# Shaping a minibinder against an SgcJ/EcaC family oxidoreductase

The target is an SgcJ/EcaC family oxidoreductase from an Actinomycetes bacterium, possibly a single domain of it: MVSPEQVQHVVDAYVAGTNAEERAAVLALFRPDAVWHDPVGQPPHVGHEGIGAFWDQVHALAERIELVPGDVIVAGNEAAMVFKIHTVVGGTSMEMDAVEIFEIGDDGRIVTLKAYWDMSRARTRPERG

The starting binder is a helical miniprotein of 63 residues: MKEIIKELKDLQAELPLTGREWKALQRAINIAEKGYKEYGDDNVPASYMPGLWIVLPIFRQKQ

Computed backbone of the complex, before any changes:
């Protein structure tokens, strides 16, 4: 059975790997058949193939992506993370509040990841020189 | 998908963009066109859609 410490570790590794742009390390956190809903309400990214494609296209479009974690609440084999997303696209900085829900399997890997965010709430401003 | 590509192209042509902004829109257009070419208008996987979720809203706000 996965421990709360292992669930927390996966969340921490996801944040660290994303911020360091470590594609392989982040992909390895997911089961090969994992499902990533990002955002919830759109067709999901399925398996390492779908998740890797999503990673590649987001990182090709964005000049910078940073996840800034706030509260992380672990319950059983799941965690909810409240966080901010900072991105730079075309020199424009954007900040957005988001929540992600992680479901961790008995092997300590992500079975399901659900990202809740709404672009209409994004705050944008020109990048300063 | 066709409508989305048209909107991205319209924004790229109509807005007073820096070169950096123009290139960001062009990357989004390229990704969307690749998805459309491979899957058709209604079946494009979400992995080809980050232009919609990241790039399009930024540039809609510049109109």
């Amino acid at each position: 059975m996965v421990s709360p410490e292992q669930v927390q570790h996966v969340v921490d590794a996801y944040v660290a790997g994303t911020n360091a742009e470590e594609r392989a390390a982040v992909l390895a956190l997911f089961r090969p058949d994992a499902v990533w809903h990002d955002p919830v309400g759109q067709p999901p990214h399925v398996g390492h193939e779908g998740i890797g494609a999503f990673w590649d296209q987001v990182h090709a479009l964005a000049e910078r992506i940073e996840l800034v974690p706030g509260d992380v609440i672990v319950a059983g084999n799941e965690a909810a993370m409240v966080f901010k997303i900072h991105t730079v696209v075309g020199g424009t900085s954007m900040e957005m509040d988001a929540v992600e829900i992680f479901e961790i399997g008995d092997d300590g890997r992500i079975v399901t990841l659900k990202a809740y965010w709404d672009m209409s709430r994004a705050r944008t401003r020109p990048e300063r020189g | 998908m066709k409508e989305i590509i048209k909107e991205l192209k319209d924004l790229q042509a109509e807005l007073p963009l820096t070169g950096r902004e123009w290139k960001a829109l062009q990357r989004a257009i390229n990704i969307a066109e690749k998805g459309y070419k491979e899957y058709g208008d209604d079946n494009v996987p979400a992995s080809y859609m980050p232009g919609l979720w990241i790039v399009l809203p930024i540039f809609r706000q510049k109109q």

The site on the target includes a helical stretch from Gly50 to Leu61, a loop carrying Pro43, Pro44 and His45, and strands bearing Glu63, Thr87, Val89 and Met94, with Met119 and Thr124 further along the chain. Every structure and every effect on binding described here comes from computer prediction, with nothing measured.

Each step applies one or more mutations to the parent, the best design so far, and is judged against it. At the outset, the model cannot place the binder on the target with confidence.

## The early turns of helix 3

Step 1 is Y48Q, in the binder's third helix. With the pose unsettled, Tyr48 has no contacts we can trust. The predicted effect is neutral, and the parent stays. Trading the ring for a polar amide leaves the binder's placement uncertain, so we learn little about this position.

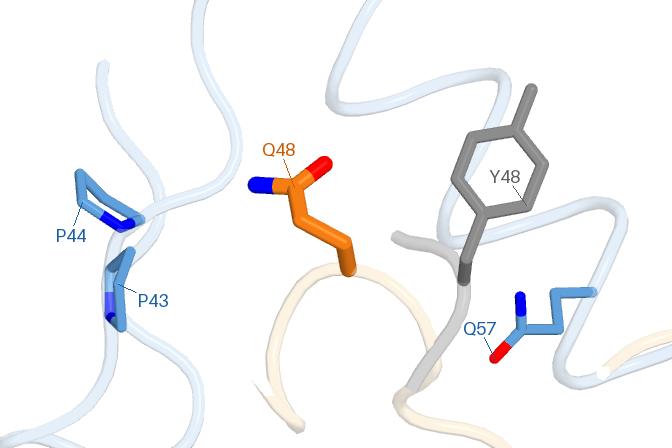
Y48Q near target Pro43, Pro44 and Gln57, with the old side chain in gray, the new one in orange and target residues in blue. Throughout, dashed lines are the polar contacts of just the one model drawn; the text goes by what most predictions agree on, which may be fewer bonds.

Step 2 tries A46P, near the beginning of the same helix, where Ala46 likewise has no reliable partners. The modelled interface improves greatly, and this design becomes the parent. The binder now has a defined pose, with its Pro46 resting against target Pro43 and Pro44. Proline is well tolerated in a helix's first turn, and it may help by stiffening the backbone while offering the target's loop a small nonpolar surface.

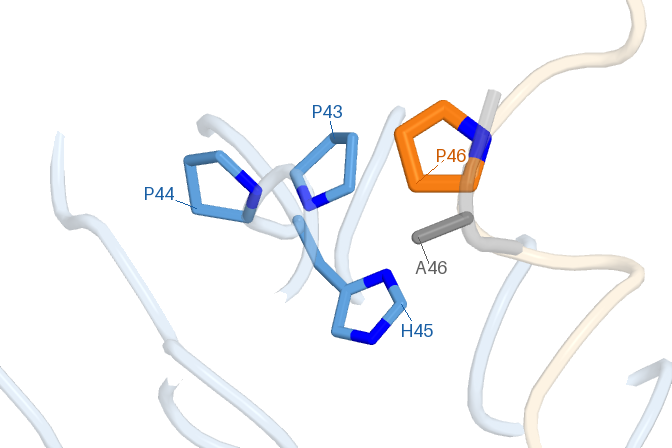
A46P with target Pro43, Pro44 and His45.

Step 3 combines Y48E+P50A. In the parent, binder Tyr48 lies against target Gln57, and binder Pro50 nestles among target His45, Phe54 and Trp117. The pair underperforms badly in silico and is dropped. The model can no longer settle on a pose. Putting a charge in place of the tyrosine ring could be responsible, as could shrinking a proline that fits among aromatic side chains, but the step cannot separate the two.

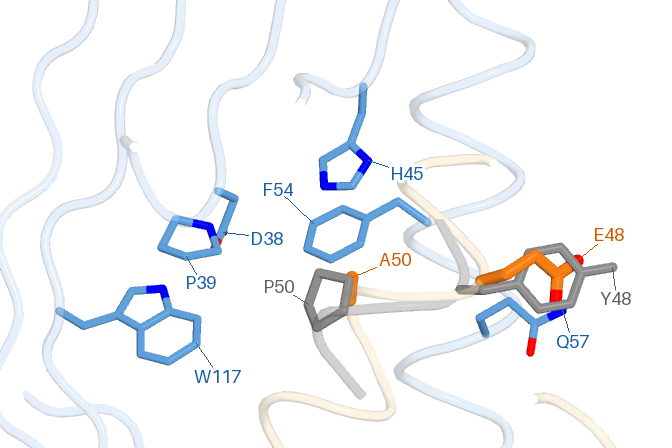
Y48E+P50A with target Asp38, Pro39, His45, Phe54, Gln57 and Trp117.

## Along the face of helix 3

In step 4, P57F replaces a binder proline that touches only target Met119. The predicted effect is strongly positive, and Phe57 joins Pro46 in the parent. The new ring reaches target Met94, Met119, Ala122 and Thr124. Flexible methionines mould well around aromatic rings, and removing a proline from this far into the helix may also steady it. The gain comes despite losses elsewhere: binder Pro46 leaves target Pro44, binder Pro50 leaves target His45, and binder Gln61 gives up a hydrogen bond to target Thr124.

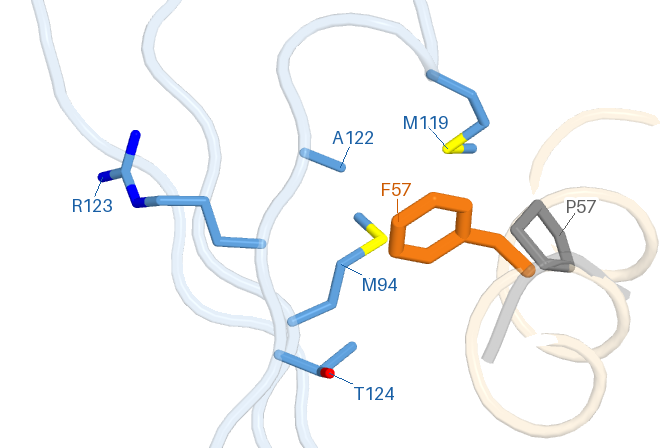
P57F with target Met94, Met119, Ala122, Arg123 and Thr124.

Step 5, L52W, enlarges a binder leucine that sits against target Leu61. The modelled interface deteriorates sharply, so Leu52 stays. Tryptophan only grazes Leu61, and a new contact between binder Trp53 and target Trp117 does not compensate. The bulky, flat ring probably cannot reproduce the close fit of one leucine against another.

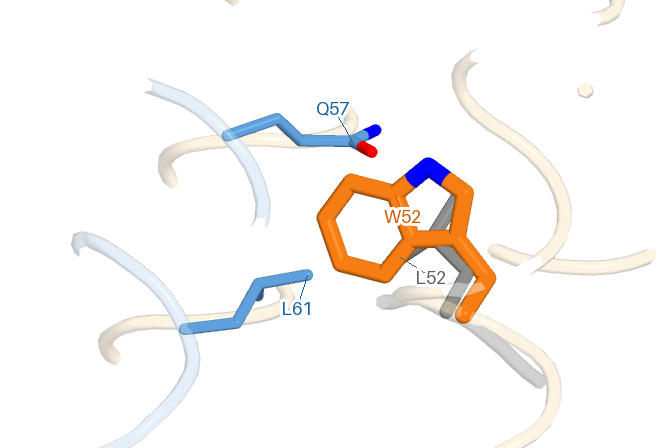
L52W with target Gln57 and Leu61.

Step 6 makes I54V, where binder Ile54 meets target Thr87, Met94 and Met119. The prediction is essentially unchanged, and the parent keeps isoleucine. Valine holds on to Thr87 and Met94 but falls short of Met119, while binder Ile31 picks up target Ala60 and binder Trp53 picks up target Trp117. Either branched, nonpolar side chain appears adequate here.

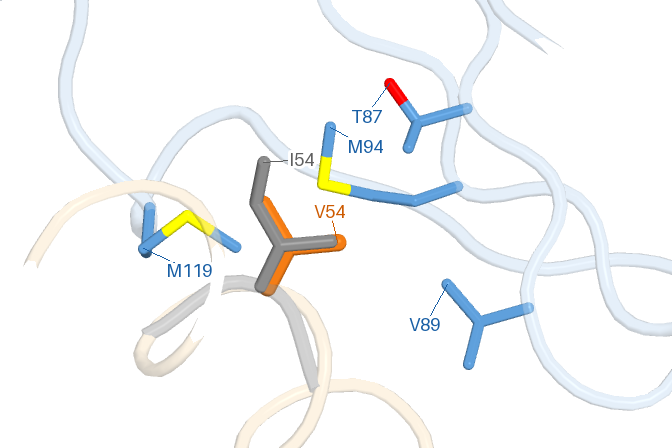
I54V with target Thr87, Val89, Met94 and Met119.

Step 7 pairs S47N+L52Y. Binder Ser47 starts out against target Ala53 and Phe54, and binder Leu52 against target Leu61. The predicted effect is strongly negative, and neither mutation is kept. Asn47 touches target His45 and Phe54, while Tyr52 retains Leu61 and adds a hydrogen bond to target Gln57. These contacts look reasonable and do not explain the drop. A poor fit for aromatics at binder position 52 would agree with step 5, though the asparagine may share the blame.

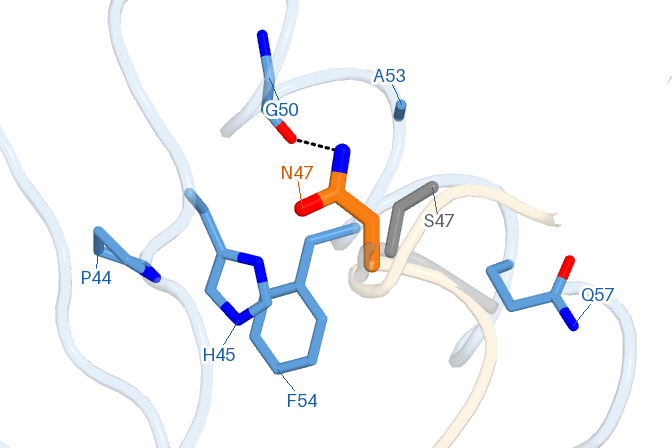
S47N with target Pro44, His45, Gly50, Ala53, Phe54 and Gln57.

## Where helices 2 and 3 meet the target

Step 8 is E21T+S47T. Glu21, in the binder's second helix, touches target Gly90, and binder Ser47 still lies against target Ala53 and Phe54. This variant underperforms the parent in silico and is set aside. Thr21 hydrogen-bonds to the Gly90 backbone, and Thr47 adds target His45 to the serine's partners. Other contacts form too, but binder Arg27 loses its salt bridge to target Glu63, and binder Ile54 and Val55 part from target Thr87 and Val89, respectively. The binder may have shifted unfavorably, though we cannot say through which mutation.

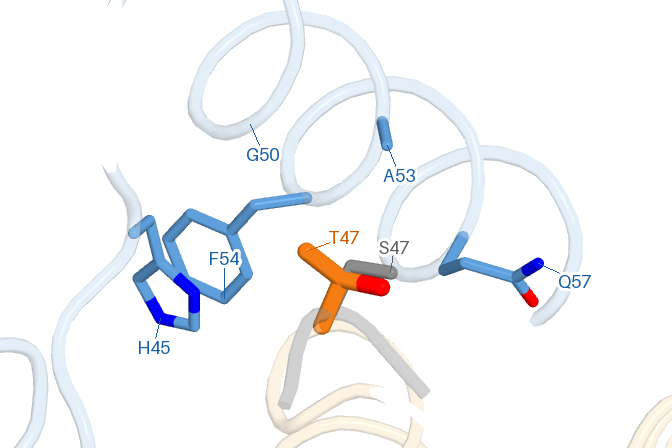
S47T with target His45, Gly50, Ala53, Phe54 and Gln57.

Step 9 introduces I31Q+W53N. Binder Ile31 contacts target Leu61, and binder Trp53 leans on target Pro39 and Gln42. The modelled interface improves, and both mutations pass into the parent.

Gln31 keeps Leu61, lies alongside target Gln57 and hydrogen-bonds to that residue's backbone. Asn53 merely brushes target Met119. Elsewhere, binder Ser47 and the backbone of binder Tyr48 form hydrogen bonds to target Gln57, and binder Pro50 exchanges target Trp117 for His45. The polar network around Gln57 is a plausible source of the gain, but removing the large tryptophan may also let the binder settle differently.

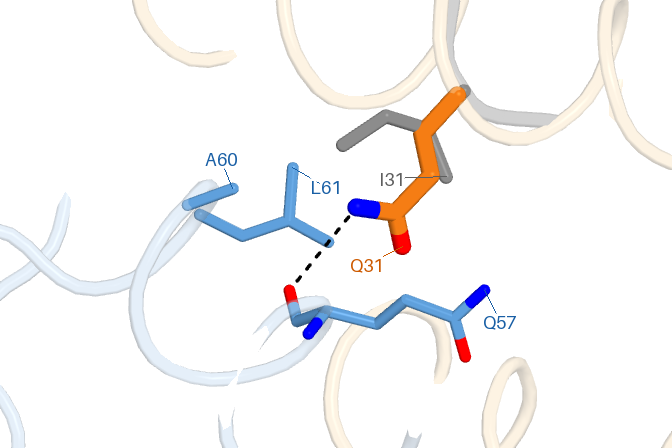
I31Q with target Gln57, Ala60 and Leu61.

Step 10, Q31I+P46A, returns two binder positions to their starting residues. Gln31 has been engaging target Gln57 and Leu61, and Pro46 target Pro43. The predicted effect is negative, so the parent stands. Ala46 still reaches Pro43, but Ile31 touches only Leu61. The hydrogen bonds to target Gln57 from binder positions 31, 47 and 48 vanish, as does the contact of binder Pro50 with target His45. This fits a role for the polar network, although losing the proline's rigidity could matter as well.

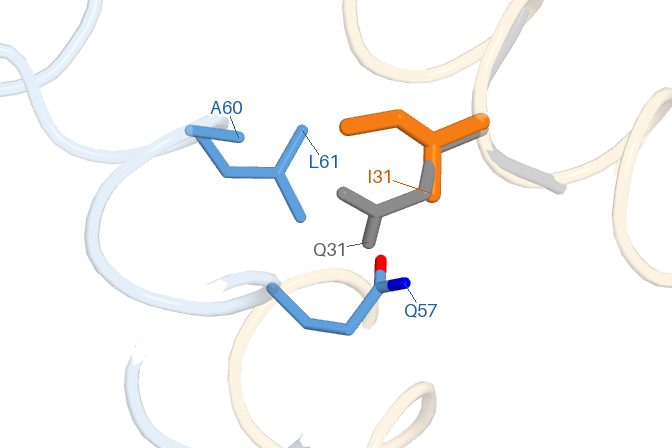
Q31I with target Gln57, Ala60 and Leu61.

Step 11 tests E21N+R27Y, both in helix 2. Binder Glu21 rests on target Gly90, and binder Arg27 forms the salt bridge with target Glu63. In silico, the variant underperforms by a wide margin and is discarded. Asn21 only skims target Gly90 and Gly91, Tyr27 makes faint contact with target Ala60 and Leu61, and binder Val55 loses target Val89. Helix 2 seems to loosen its hold at both spots, with no way to divide the cost between them.

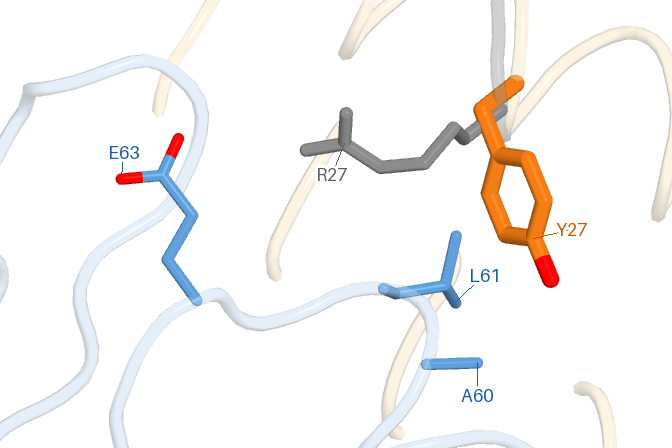
R27Y with target Ala60, Leu61 and Glu63.

Step 12 makes the single mutation Q31Y, replacing the binder glutamine that touches target Gln57 and Leu61 and bonds to the Gln57 backbone. The modelled interface deteriorates, and Gln31 is retained. Tyrosine touches the same residues but lacks the hydrogen bond. Binder Ser47 and Tyr48 also lose their bonds to Gln57, and Ser47 slips off target Phe54. Binder Pro50 and the Gly51 backbone engage Gln57 instead, apparently a poorer arrangement. Covering this spot does not seem to be enough.

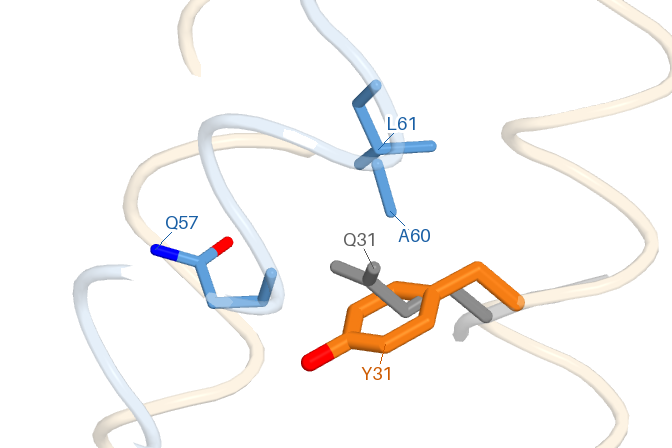
Q31Y with target Gln57, Ala60 and Leu61.

Step 13 is S47W. The small binder serine fits against target Ala53 and Phe54 and hydrogen-bonds to target Gln57. The predicted effect is negative, leaving the parent in place. Tryptophan touches the same residues without that bond. The binder's Gly51 backbone gains a bond to Gln57, but binder Gln31 loses its own, binder Tyr48 no longer lies against Gln57, and binder Pro50 leaves target His45. Space here is probably limited, which would also fit the declines in the pairs containing asparagine or threonine.

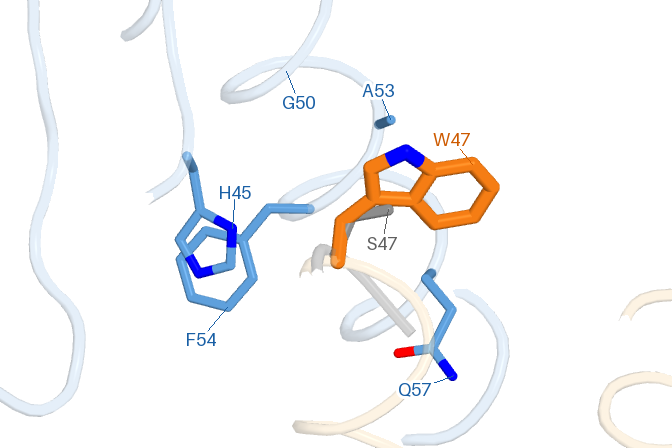
S47W with target His45, Gly50, Ala53, Phe54 and Gln57.

## The target's strands and the neighboring helix

Step 14, I58P, alters a binder isoleucine that sits among target Val89, Thr92 and Met94. The modelled interface deteriorates severely, and the mutation is rejected. The binder's placement becomes uncertain again. Proline cannot donate a backbone hydrogen bond, so it likely distorts the helix beside binder Phe57 while also removing a well-placed nonpolar side chain.

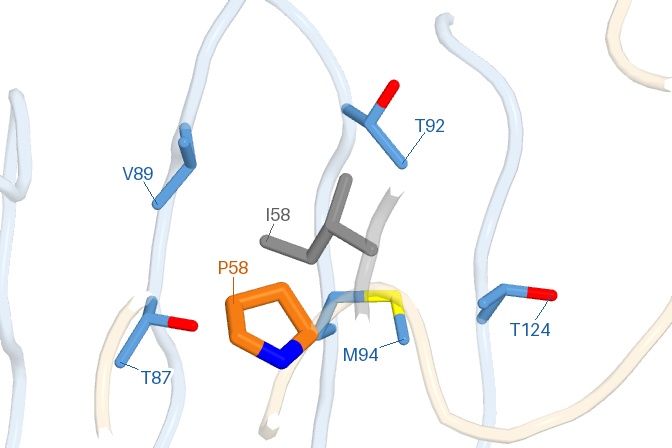
I58P with target Thr87, Val89, Thr92, Met94 and Thr124.

Step 15 applies R27K to the binder arginine that pairs with target Glu63. The variant performs on a par with the parent in silico, and Arg27 stays. Lysine makes no salt bridge and only lightly touches target Ala60 and Leu61. The bridge itself therefore looks dispensable, and its loss alone is unlikely to explain steps 8 and 11. A positive charge nearby may be sufficient.

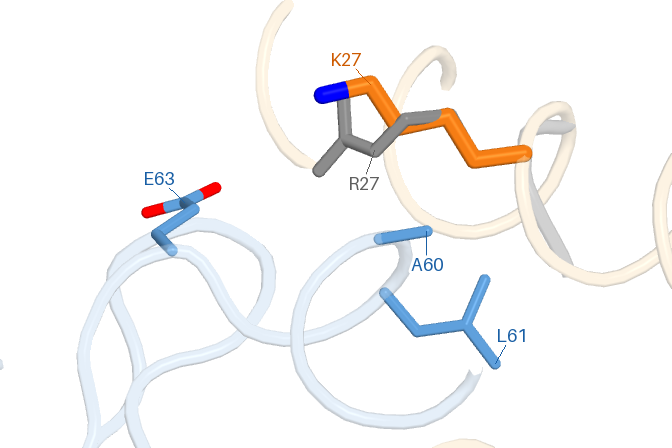
R27K with target Ala60, Leu61 and Glu63.

Step 16 tries Q31H, again replacing the binder glutamine that lies against target Gln57 and Leu61 and bonds to the Gln57 backbone. The predicted effect is negative, and the parent is kept. Histidine touches both residues and does hydrogen-bond to Gln57, but no longer to its backbone. The binder's Tyr48 backbone loses its bond to Gln57, and binder Pro50 loses target His45. As with tyrosine, a rigid ring seems unable to match the reach and geometry of glutamine's flexible amide.

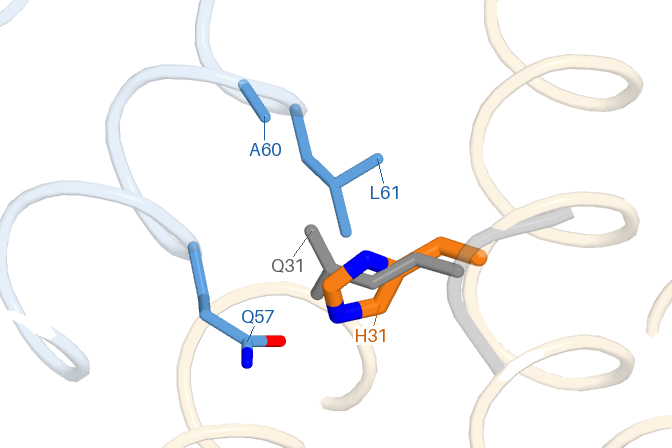
Q31H with target Gln57, Ala60 and Leu61.

## What this target wants from a binder

The best design overall comes from step 9 and carries I31Q+A46P+W53N+P57F. It far outperforms the start in silico and has a confidently predicted interface: MKEIIKELKDLQAELPLTGREWKALQRAINQAEKGYKEYGDDNVPPSYMPGLNIVLFIFRQKQ

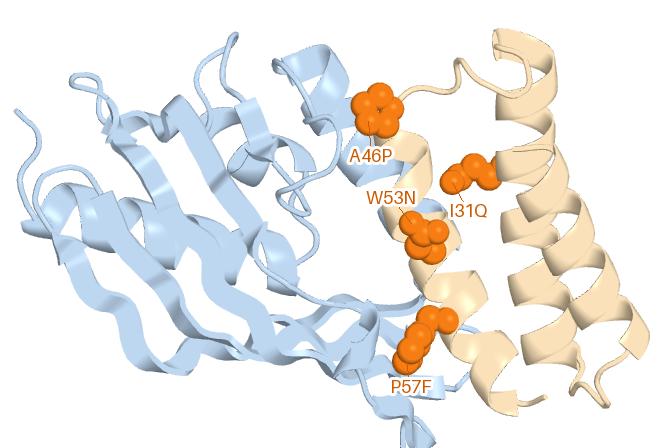
The final complex, with the target in pale blue, the binder in pale orange and the side chains that differ from the start as orange spheres.

The predictions favor a largely nonpolar face on the binder's third helix. Phenylalanine at position 57 covers target Met94, Met119, Ala122 and Thr124, supported by isoleucine at 58, isoleucine or valine at 54, and Val55. Leucine at 52 suits target Leu61. Earlier in the helix, Pro46 and Pro50 meet the target's Pro43 to His45 loop, although only Pro46 is tested alone.

Around target Gln57, the predictions favor well-placed hydrogen bonds, from glutamine at binder position 31, a small serine at 47 and the backbone of Tyr48. Asn53 arrives together with Gln31, so its own value is unknown. On helix 2, position 27 accepts arginine or lysine, and Glu21 is only ever replaced in pairs that fare worse. Binder Arg20 forms salt bridges with target Glu63 and Glu127, and binder Lys62 hydrogen-bonds to target Thr92, but neither is tested.

The predictions disfavor rings at binder position 31, tryptophan at 47 or 52, proline at 57 or 58, and replacing Tyr48 and Pro50 together with glutamate and alanine. In these models, a larger side chain pays off at the methionine patch, while the region around target Gln57 and Leu61 rewards a precise fit.